An arginine sits on a loop of our target, offering a positive charge at its tip and a long stalk for other side chains to lean against. The target is a DinB superfamily protein from Actinomycetes, possibly a single domain of it, and our binder is a helical miniprotein of 81 residues.

Here is the target: MGASRDVPAFRALARRAYENFVLGRCPSACHHGRMWIAPDVSRPSDVLVAPEADHLRHLLDWHRATLLHKCAGLDAEQLARSPLAFSNLSLLGLIRHMAKVERTWFRTLFRSESLDTLYSTPERRDADFDDIDPASAQGDYARLVEETELARQAVAAASMDDTFTFPDEDVASLRYVYLQMIAEYARHNGHADLLRQAIDGARGV

And here is the starting binder: SDSEEVQYLIDFIYVLQDKYGVDAEALKEKAEEHMGDPEAANLLVFEELYEVSQDQGVSYVKLVAWKVRTLLEIEERRARQ

A model of the two together, with the target as the first chain:
């Protein structure tokens, strides 16, 4: 009997509001008065020659790190900002969005785990971008980092040729998931470049 | 169950003490206030990992990845008991 390797301890985490909001009461920040800022993140070195599976995993990891790199050094209020007059996009919204997409593709779809969709509901499909609260920034950031590692673990032993079935009966491969996720991150990292520049003038990839 | 999930986090808190010197009794007491709320307990642990990263110069992303892997091991061990 094989053990079912889902993520049971974390999977039922309700989005219970941070009702005892520790940051606003100086909870962990009372650790010597430190305010939370998004951590520094290094990107992995380039890989120019490897088997296809290694290229796909590495490039996705490069993009995962790039989003966090674009957030580094900003505080919760800066991450929550929507600095473009025509758009509600924010770096915090991108963090929330990518956590949702990571969970959905790798664990809900590929691994067929029974998990709630993060942030969004059928009634509020864009809640990941719309329901921005700087008070949640530390938790949302941590959630994205957690979901990326859970996603890595979920597919660590899988082949790019392994398949899964959508609820509508279409079939797709893990290779398709990697290509889609790389494209998704690349598009949103372009948004992150512009958002970061609008917030503090920082440039570059 | 909610209390089982918080217990896994408490097990992790002692691993965190062994590796990074965190005050496990203090953090456990806070986590136990949330036996019905694994999300709140999980946030307390994330906040502590952030403090470890700042105090000891360890990558936060690596600490969270390590937490994920360690909790999966803890869950696997308890499932076999």
């Amino acid at each position: 009997m094989g053990a079912s390797r889902d993520v049971p301890a974390f999977r039922a985490l309700a989005r219970r509001a941070y009702e005892n909001f520790v940051l606003g009461r100086c909870p962990s920040a009372c650790h010597h008065g430190r305010m939370w800022i998004a951590p520094d993140v290094s990107r992995p070195s380039d890989v120019l020659v490897a088997p296809e599976a290694d290229h796909l995993r590495h490039l996705l990891d490069w993009h995962r790190a790039t989003l966090l790199h674009k957030c580094a050094g900003l505080d919760a209020e800066q991450l929550a900002r929507s600095p473009l007059a025509f758009s509600n996009l924010s770096l915090l919204g991108l963090i929330r969005h990518m956590a949702k997409v990571e969970r959905t593709w790798f664990r809900t779809l590929f691994r067929s785990e029974s998990l709630d969709t993060l942030y969004s509901t059928p009634e509020r499909r864009d809640a990941d971008f719309d329901d921005i609260d700087p008070a949640s920034a530390q938790g949302d950031y941590a959630r994205l980092v957690e979901e990326t590692e859970l996603a890595r673990q979920a597919v660590a032993a899988a082949s790019m040729d392994d398949t899964f079935t959508f609820p509508d009966e279409d079939v797709a491969s893990l290779r398709y998931v990697y290509l889609q996720m790389i494209a998704e991150y690349a598009r949103h990292n372009g948004h992150a470049d512009l958002l970061r520049q609008a917030i503090d003038g920082a440039r570059g990839v | 169950s909610d209390s089982e999930e918080v217990q896994y986090l408490i097990d992790f808190i002692y691993v965190l003490q062994d590796k990074y010197g965190v005050d496990a009794e203090a953090l456990k007491e806070k986590a136990e206030e949330h036996m019905g709320d694994p999300e709140a307990a999980n946030l307390l642990v994330f906040e502590e990992l952030y403090e470890v990263s700042q105090d000891q110069g360890v990558s936060y992303v690596k600490l969270v990845a390590w937490k994920v892997r360690t909790l999966l091991e803890i869950e696997e061990r308890r499932a076999r008991q």

All the structures are models, so every effect on binding you hear about is a prediction, with no measurement behind it.

That arginine is the target's R34. The binder's third helix surrounds it with Y50, E51, Q54 and D55, while its fourth helix lies along a target helix that includes V145, E146 and E149. Each mutant carries a pair of mutations in the binder, and we compare it with the reference, our best design so far. For now, that is the starting binder.

The binder with E5D and V61G should bind the target less avidly than the reference. Position 5, in the first helix, is off the interface either way. The binder's V61 rests against the target's V145, and glycine hardly reaches it. The binder also moves, and its R69 loses touch with the target's Q153. Glycine removes a hydrophobic contact and tends to loosen helices, making it the likelier cause.

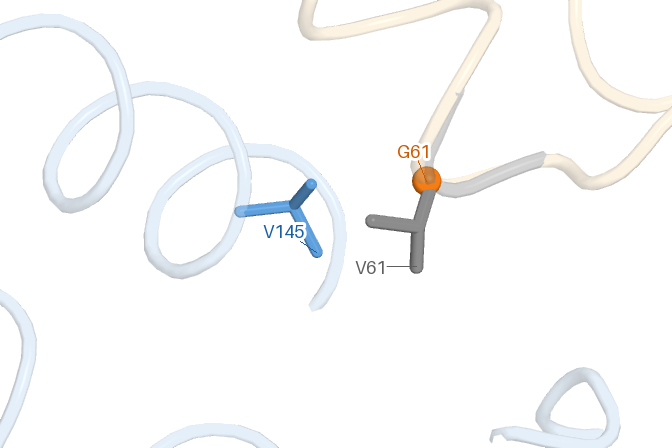
V61G beside the target's V145, with the old side chain in gray, the new one in orange and target residues in blue. In every panel, a dashed line is a polar contact in that particular model; the description keeps to bonds found in a majority of the models.

With Q54Y and V64I, engagement with the target likely remains steady. Tyrosine leans on the target's R34, as glutamine does. In the fourth helix, isoleucine keeps valine's contacts with the target's V145 and E146 and extends to A142, as the binder adjusts its position. There seems to be room for an extra methyl group, but the pair brings no clear gain, and we keep the reference.

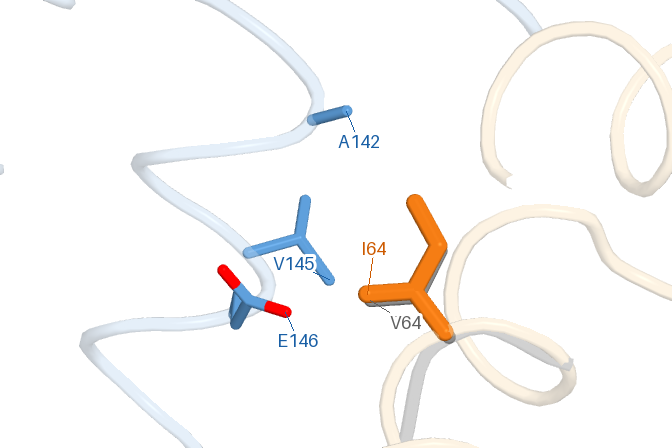
V64I with the target's A142, V145 and E146.

When D37L and Q54M are introduced into the reference, predicted binding is greatly weakened. The binder's D37 lies in a loop without a lasting hold on the target, and its Q54 lies against the target's R34. The mutant cannot be placed reliably, so we have no new contacts to read. Losing an aspartate might disturb the loop ahead of the third helix, but we cannot separate the two mutations.

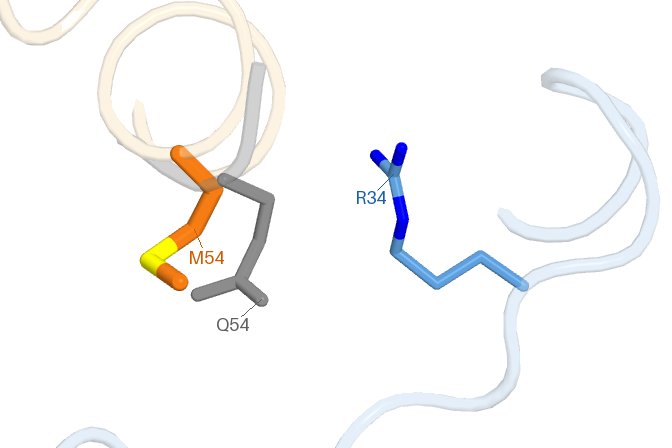
Q54M next to the target's R34.

Here is the call for N42H and E76A: predicted binding is down. At binder position 42, in the third helix, asparagine and histidine both just graze the target's E146. Position 76, in the fourth helix, stays clear of the target. The binder sits somewhat differently, but the contacts do not explain the loss.

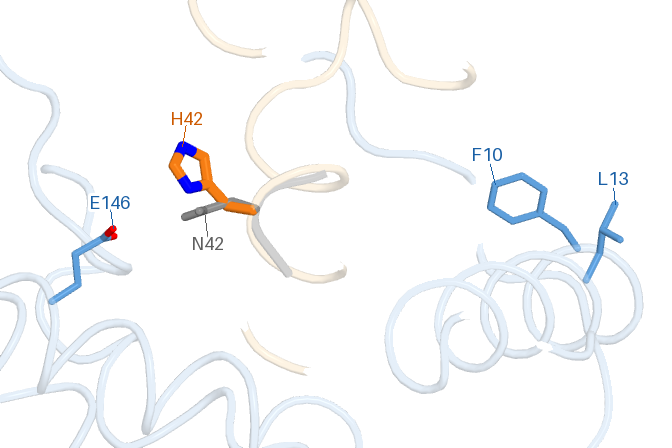
N42H with the target's F10, L13 and E146.

V64Y with E76F is expected to weaken the complex severely. The binder's V64 nestles against the target's V145 and E146, while its E76 is outside the interface, and the mutant finds no convincing placement. Isoleucine was tolerated at 64, so a plausible reading is that tyrosine is too bulky for the gap between the helices. The new phenylalanine could contribute too.

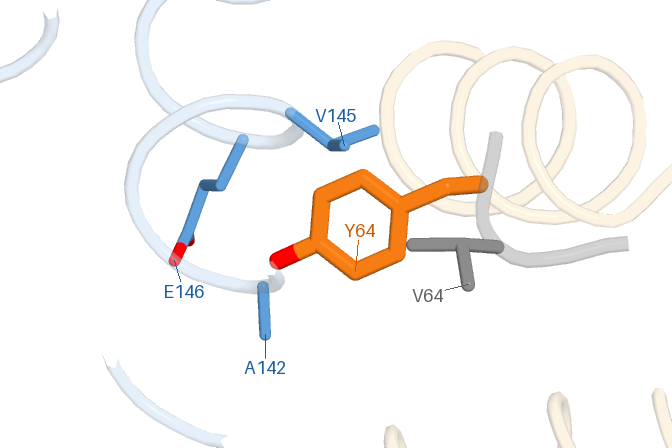
V64Y with the target's A142, V145 and E146.

The binder carrying E48Y and E73Q should bind about as avidly as the reference. In the third helix, E48 only brushes the target's H31, whereas tyrosine settles against the target's Y18 in a rearranged complex. Position 73 engages nothing on the target before or after. A new aromatic contact does not necessarily pay, and we leave these mutations behind.

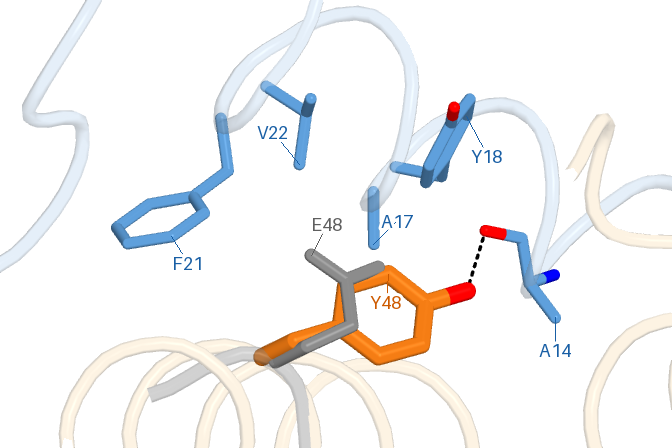
E48Y near the target's A17, Y18, F21 and V22.

For the L44W and E73R mutant, engagement likely fades a great deal. Neither original residue holds the target, and the arginine does not either. Tryptophan, on the third helix, reaches the target's H32, and so does the binder's E47 as the binder moves. Perhaps the large ring disturbs the binder's own packing or draws it out of a better fit, but the added contacts alone do not account for the result.

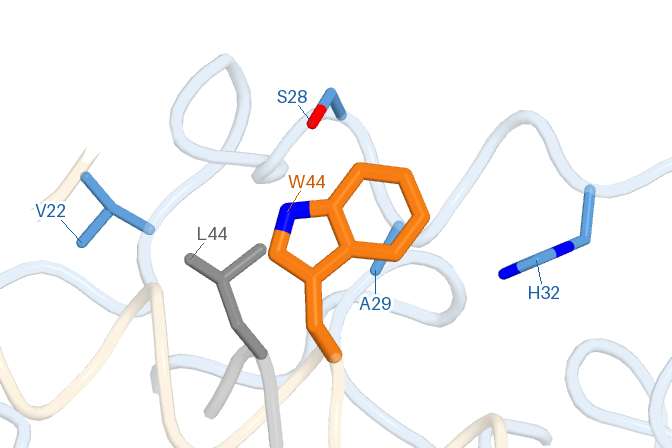
L44W near the target's V22, S28, A29 and H32.

Put Y8P and Y50L into the reference, and modelled binding is much weaker. The binder's Y50 lies against the target's R34 and W36 and hydrogen-bonds to the backbone of I37. Leucine has neither the ring nor the hydroxyl, and in the displaced binder it only skims the target's W36 and Q138. That looks costly, although proline at position 8, away from the target, could also damage the first helix.

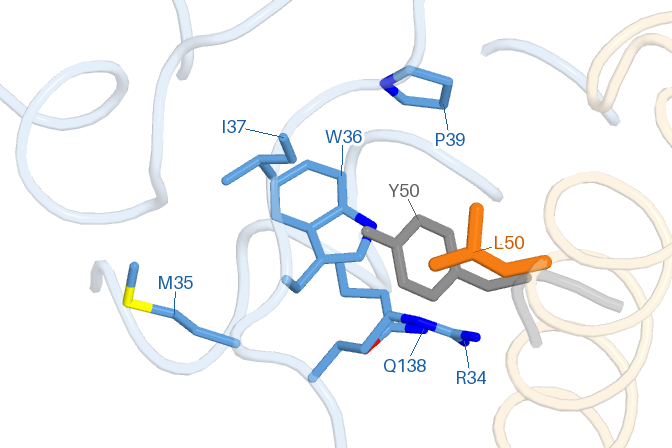
Y50L by the target's R34, W36, I37 and Q138.

For D37P and E39N, the call is that binding is sharply down. The binder's E39, early in the third helix, forms a salt bridge with the target's R143, which neutral asparagine cannot reproduce. No dependable arrangement emerges for this mutant. Notice that both mutants replacing the binder's D37 fare badly, so that loop residue may matter for shape, though it is never changed alone.

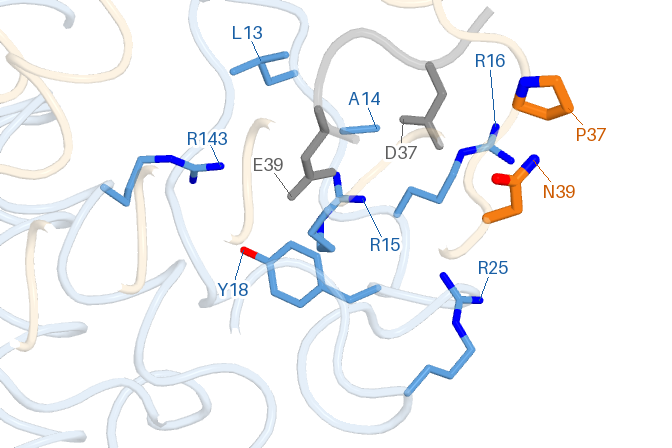
E39N and D37P, with target residues including R15, R16, R25 and R143.

Q54V together with L71V is expected to strengthen the complex. Valine preserves the contact with the target's R34, offering a compact nonpolar surface to the arginine's stalk. Position 71, in the fourth helix, has no regular partner on the target as leucine or valine. The binder resettles, and either mutation could be responsible. We carry both forward as our new reference.

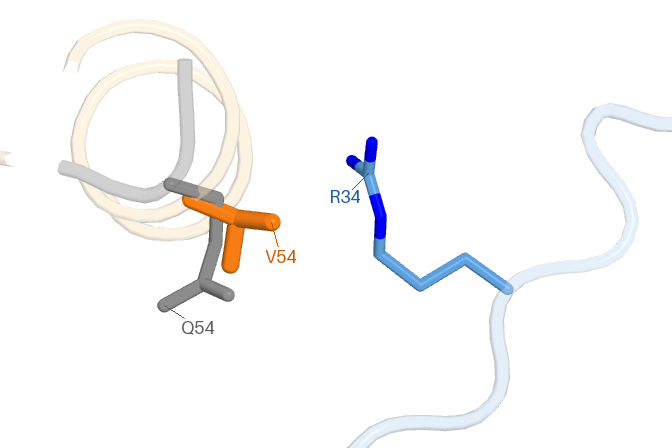
Q54V against the target's R34.

With Y50A and K67Y, the binder should bind far less avidly than this reference. Here the binder's Y50 touches the target's W36 and P39 and still bonds to the I37 backbone, while the binder's K67 forms a salt bridge with the target's E146. Alanine cannot fill the tyrosine's place, and tyrosine lacks the lysine's charge. The mutant has no trustworthy docked position, plausibly because both helices lose an attachment.

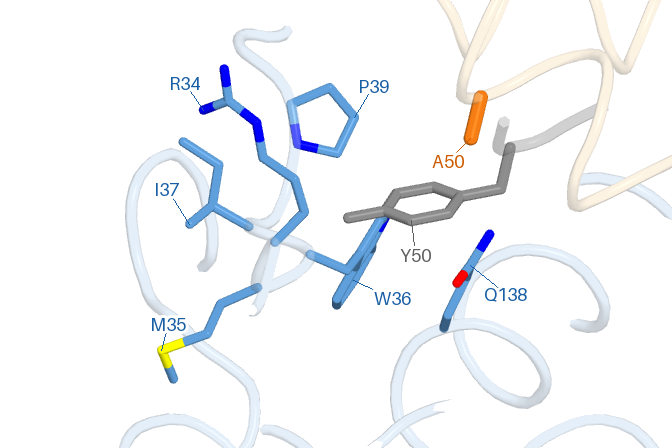
Y50A by the target's R34, W36, I37 and P39.

The Y60F and K67A mutant's engagement likely falls away steeply. The binder's Y60, in the fourth helix, lies against the target's P39 and Y141, and phenylalanine removes just its hydroxyl. Alanine at 67 removes the charge facing the target's E146. The modelled placement is again uncertain. Loss of that lysine is common to this mutant and the previous one, which points to the salt bridge without clearing Y60F.

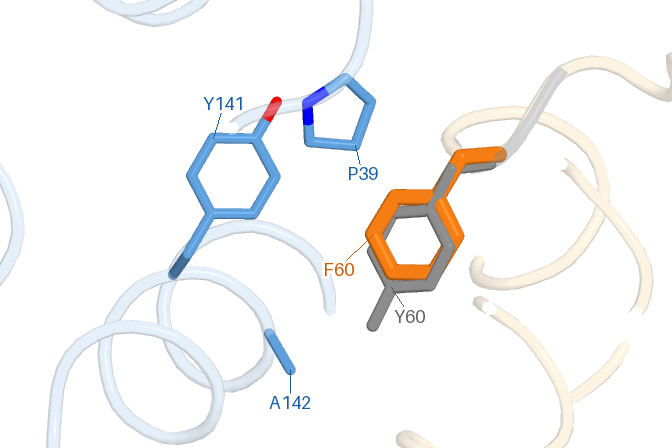
Y60F with the target's P39, Y141 and A142.

When we introduce E51L and V54T, predicted binding is drastically weakened. Both original residues lie against the target's R34, and the binder's E51 also pairs with its charge. Leucine cannot make that salt bridge, and threonine puts a hydroxyl where valine has a methyl. With no reliable model of the complex, I can only infer that the lost charge matters more.

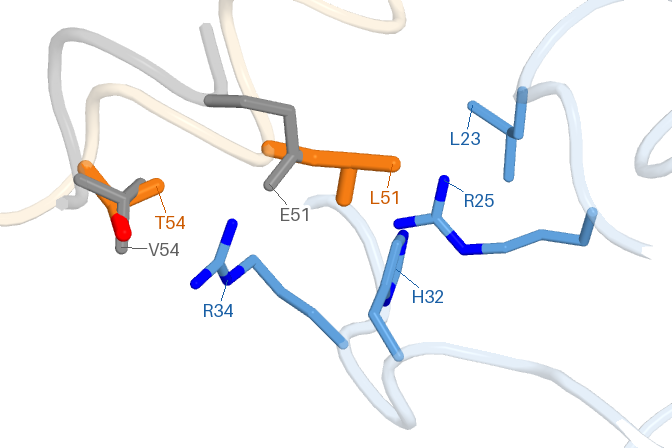
E51L and V54T with the target's L23, R25, H32 and R34.

The call for Y50V and V54N is that binding is a long way down. Valine at 50 touches the target's W36 and Q138 but gives up the backbone hydrogen bond, and asparagine at 54 lets go of the target's R34. As the binder slides, its E51 loses its close packing with R34 and its D55 loses the salt bridge. The binder's R69 gains contact with the target's E149 but leaves Q153. The hold on the target's loop seems to unravel, and every replacement of Y50 has now accompanied a large predicted loss.

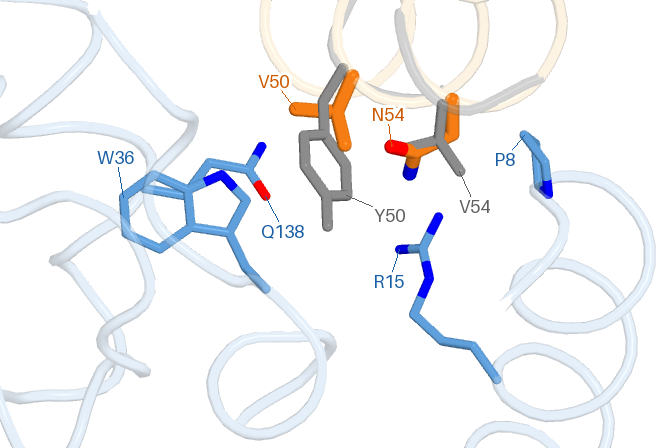
Y50V and V54N with the target's P8, R15, W36 and Q138.

F46V with K62E is expected to make the complex stronger. In the third helix, F46 touches the target's A142 and E146, and the smaller valine keeps only A142. Position 62, in the fourth helix, remains off the interface. Meanwhile the binder's R69 comes to rest against the target's E149, and its L72 against L150. Removing the ring may let the fourth helix lie closer, although the charge reversal could help too. This mutant becomes the reference.

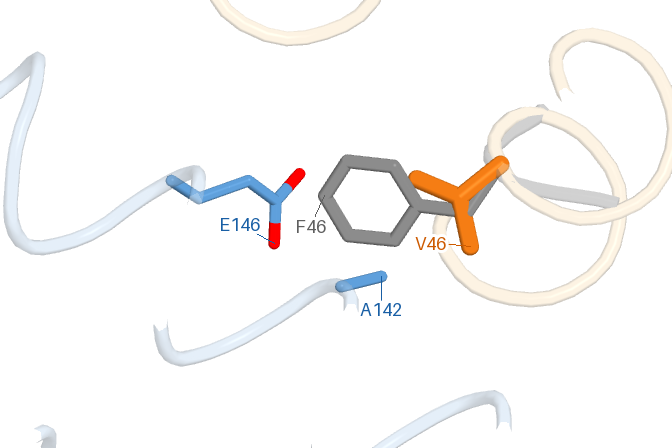
F46V with the target's A142 and E146.

The binder with S3A and V54Q should bind about as avidly as the new reference. Position 3, in the first helix, stays away from the target, and the restored glutamine leans on the target's R34 just as valine does. So valine seems dispensable here, and the earlier gain may owe something to L71V. We keep the reference.

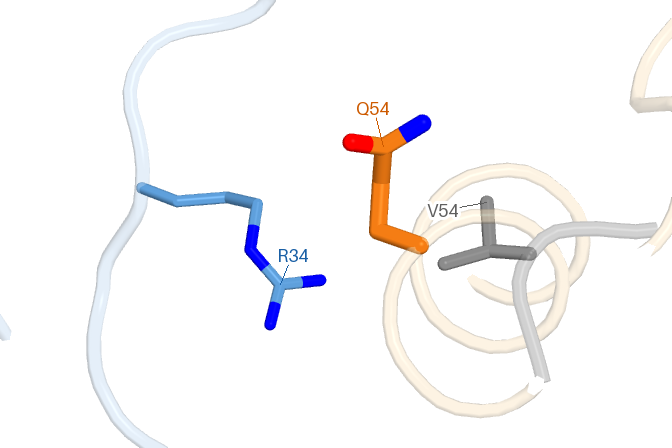
V54Q against the target's R34.

With V54W and R69Y, engagement likely fades. Tryptophan keeps the contact with the target's R34 and adds A14. The binder's R69, however, lies along the target's E149 and Q153 and forms a salt bridge with E149, whereas tyrosine merely brushes Q153. Since an aromatic residue was tolerated at 54 earlier, the lost arginine is the likelier explanation.

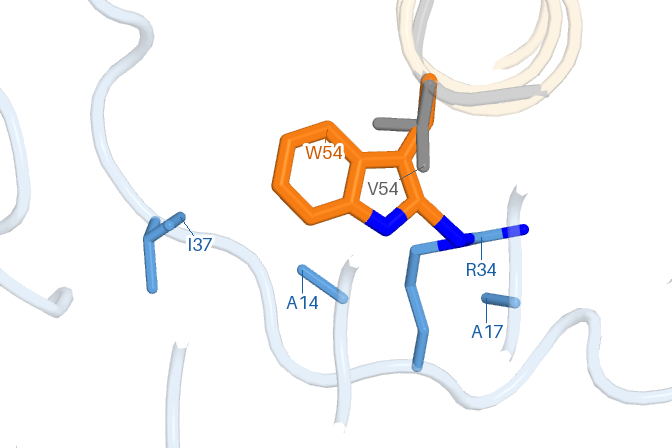
V54W with the target's A14, A17, R34 and I37.

Our best design therefore carries F46V, Q54V, K62E and L71V, and it is predicted to bind far better than the starting binder, with a confidently modelled interface.

Here is its sequence: SDSEEVQYLIDFIYVLQDKYGVDAEALKEKAEEHMGDPEAANLLVVEELYEVSVDQGVSYVELVAWKVRTVLEIEERRARQ

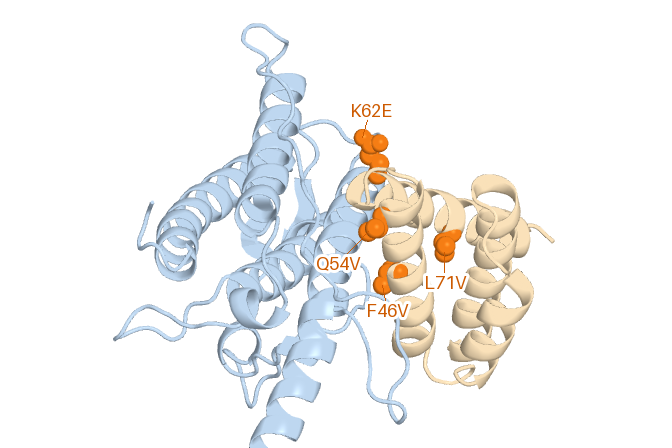
The final complex, with the target in pale blue, the binder in pale orange and side chains that differ from the start as orange spheres.

So what does this target want? At its loop, the predictions favor a tyrosine at binder position 50, covering the target's R34 and W36 and bonding to the I37 backbone. They favor acids at binder positions 51 and 55 to meet R34, and a side chain at 54 that can lean on that arginine, with valine or glutamine both serving.

Along the target's helix, they favor modest hydrophobic side chains on the binder: V46 against A142, V61 and V64 around V145, and V68 and L72 reaching L150. The binder's Y60 covers the target's P39 and Y141. Positive charges at binder positions 67 and 69 pair with the target's E146 and E149, and the binder's N42 adds a hydrogen bond to E146.

Remembering that the mutations all come in pairs, the predictions argue against shrinking the binder's Y50, removing those salt bridges, putting glycine at 61 or a large ring at 64, and disturbing the loop around the binder's D37. Aromatic residues added at the rim bring no predicted gain, and the favored design keeps its charge pairs while using smaller side chains nearby.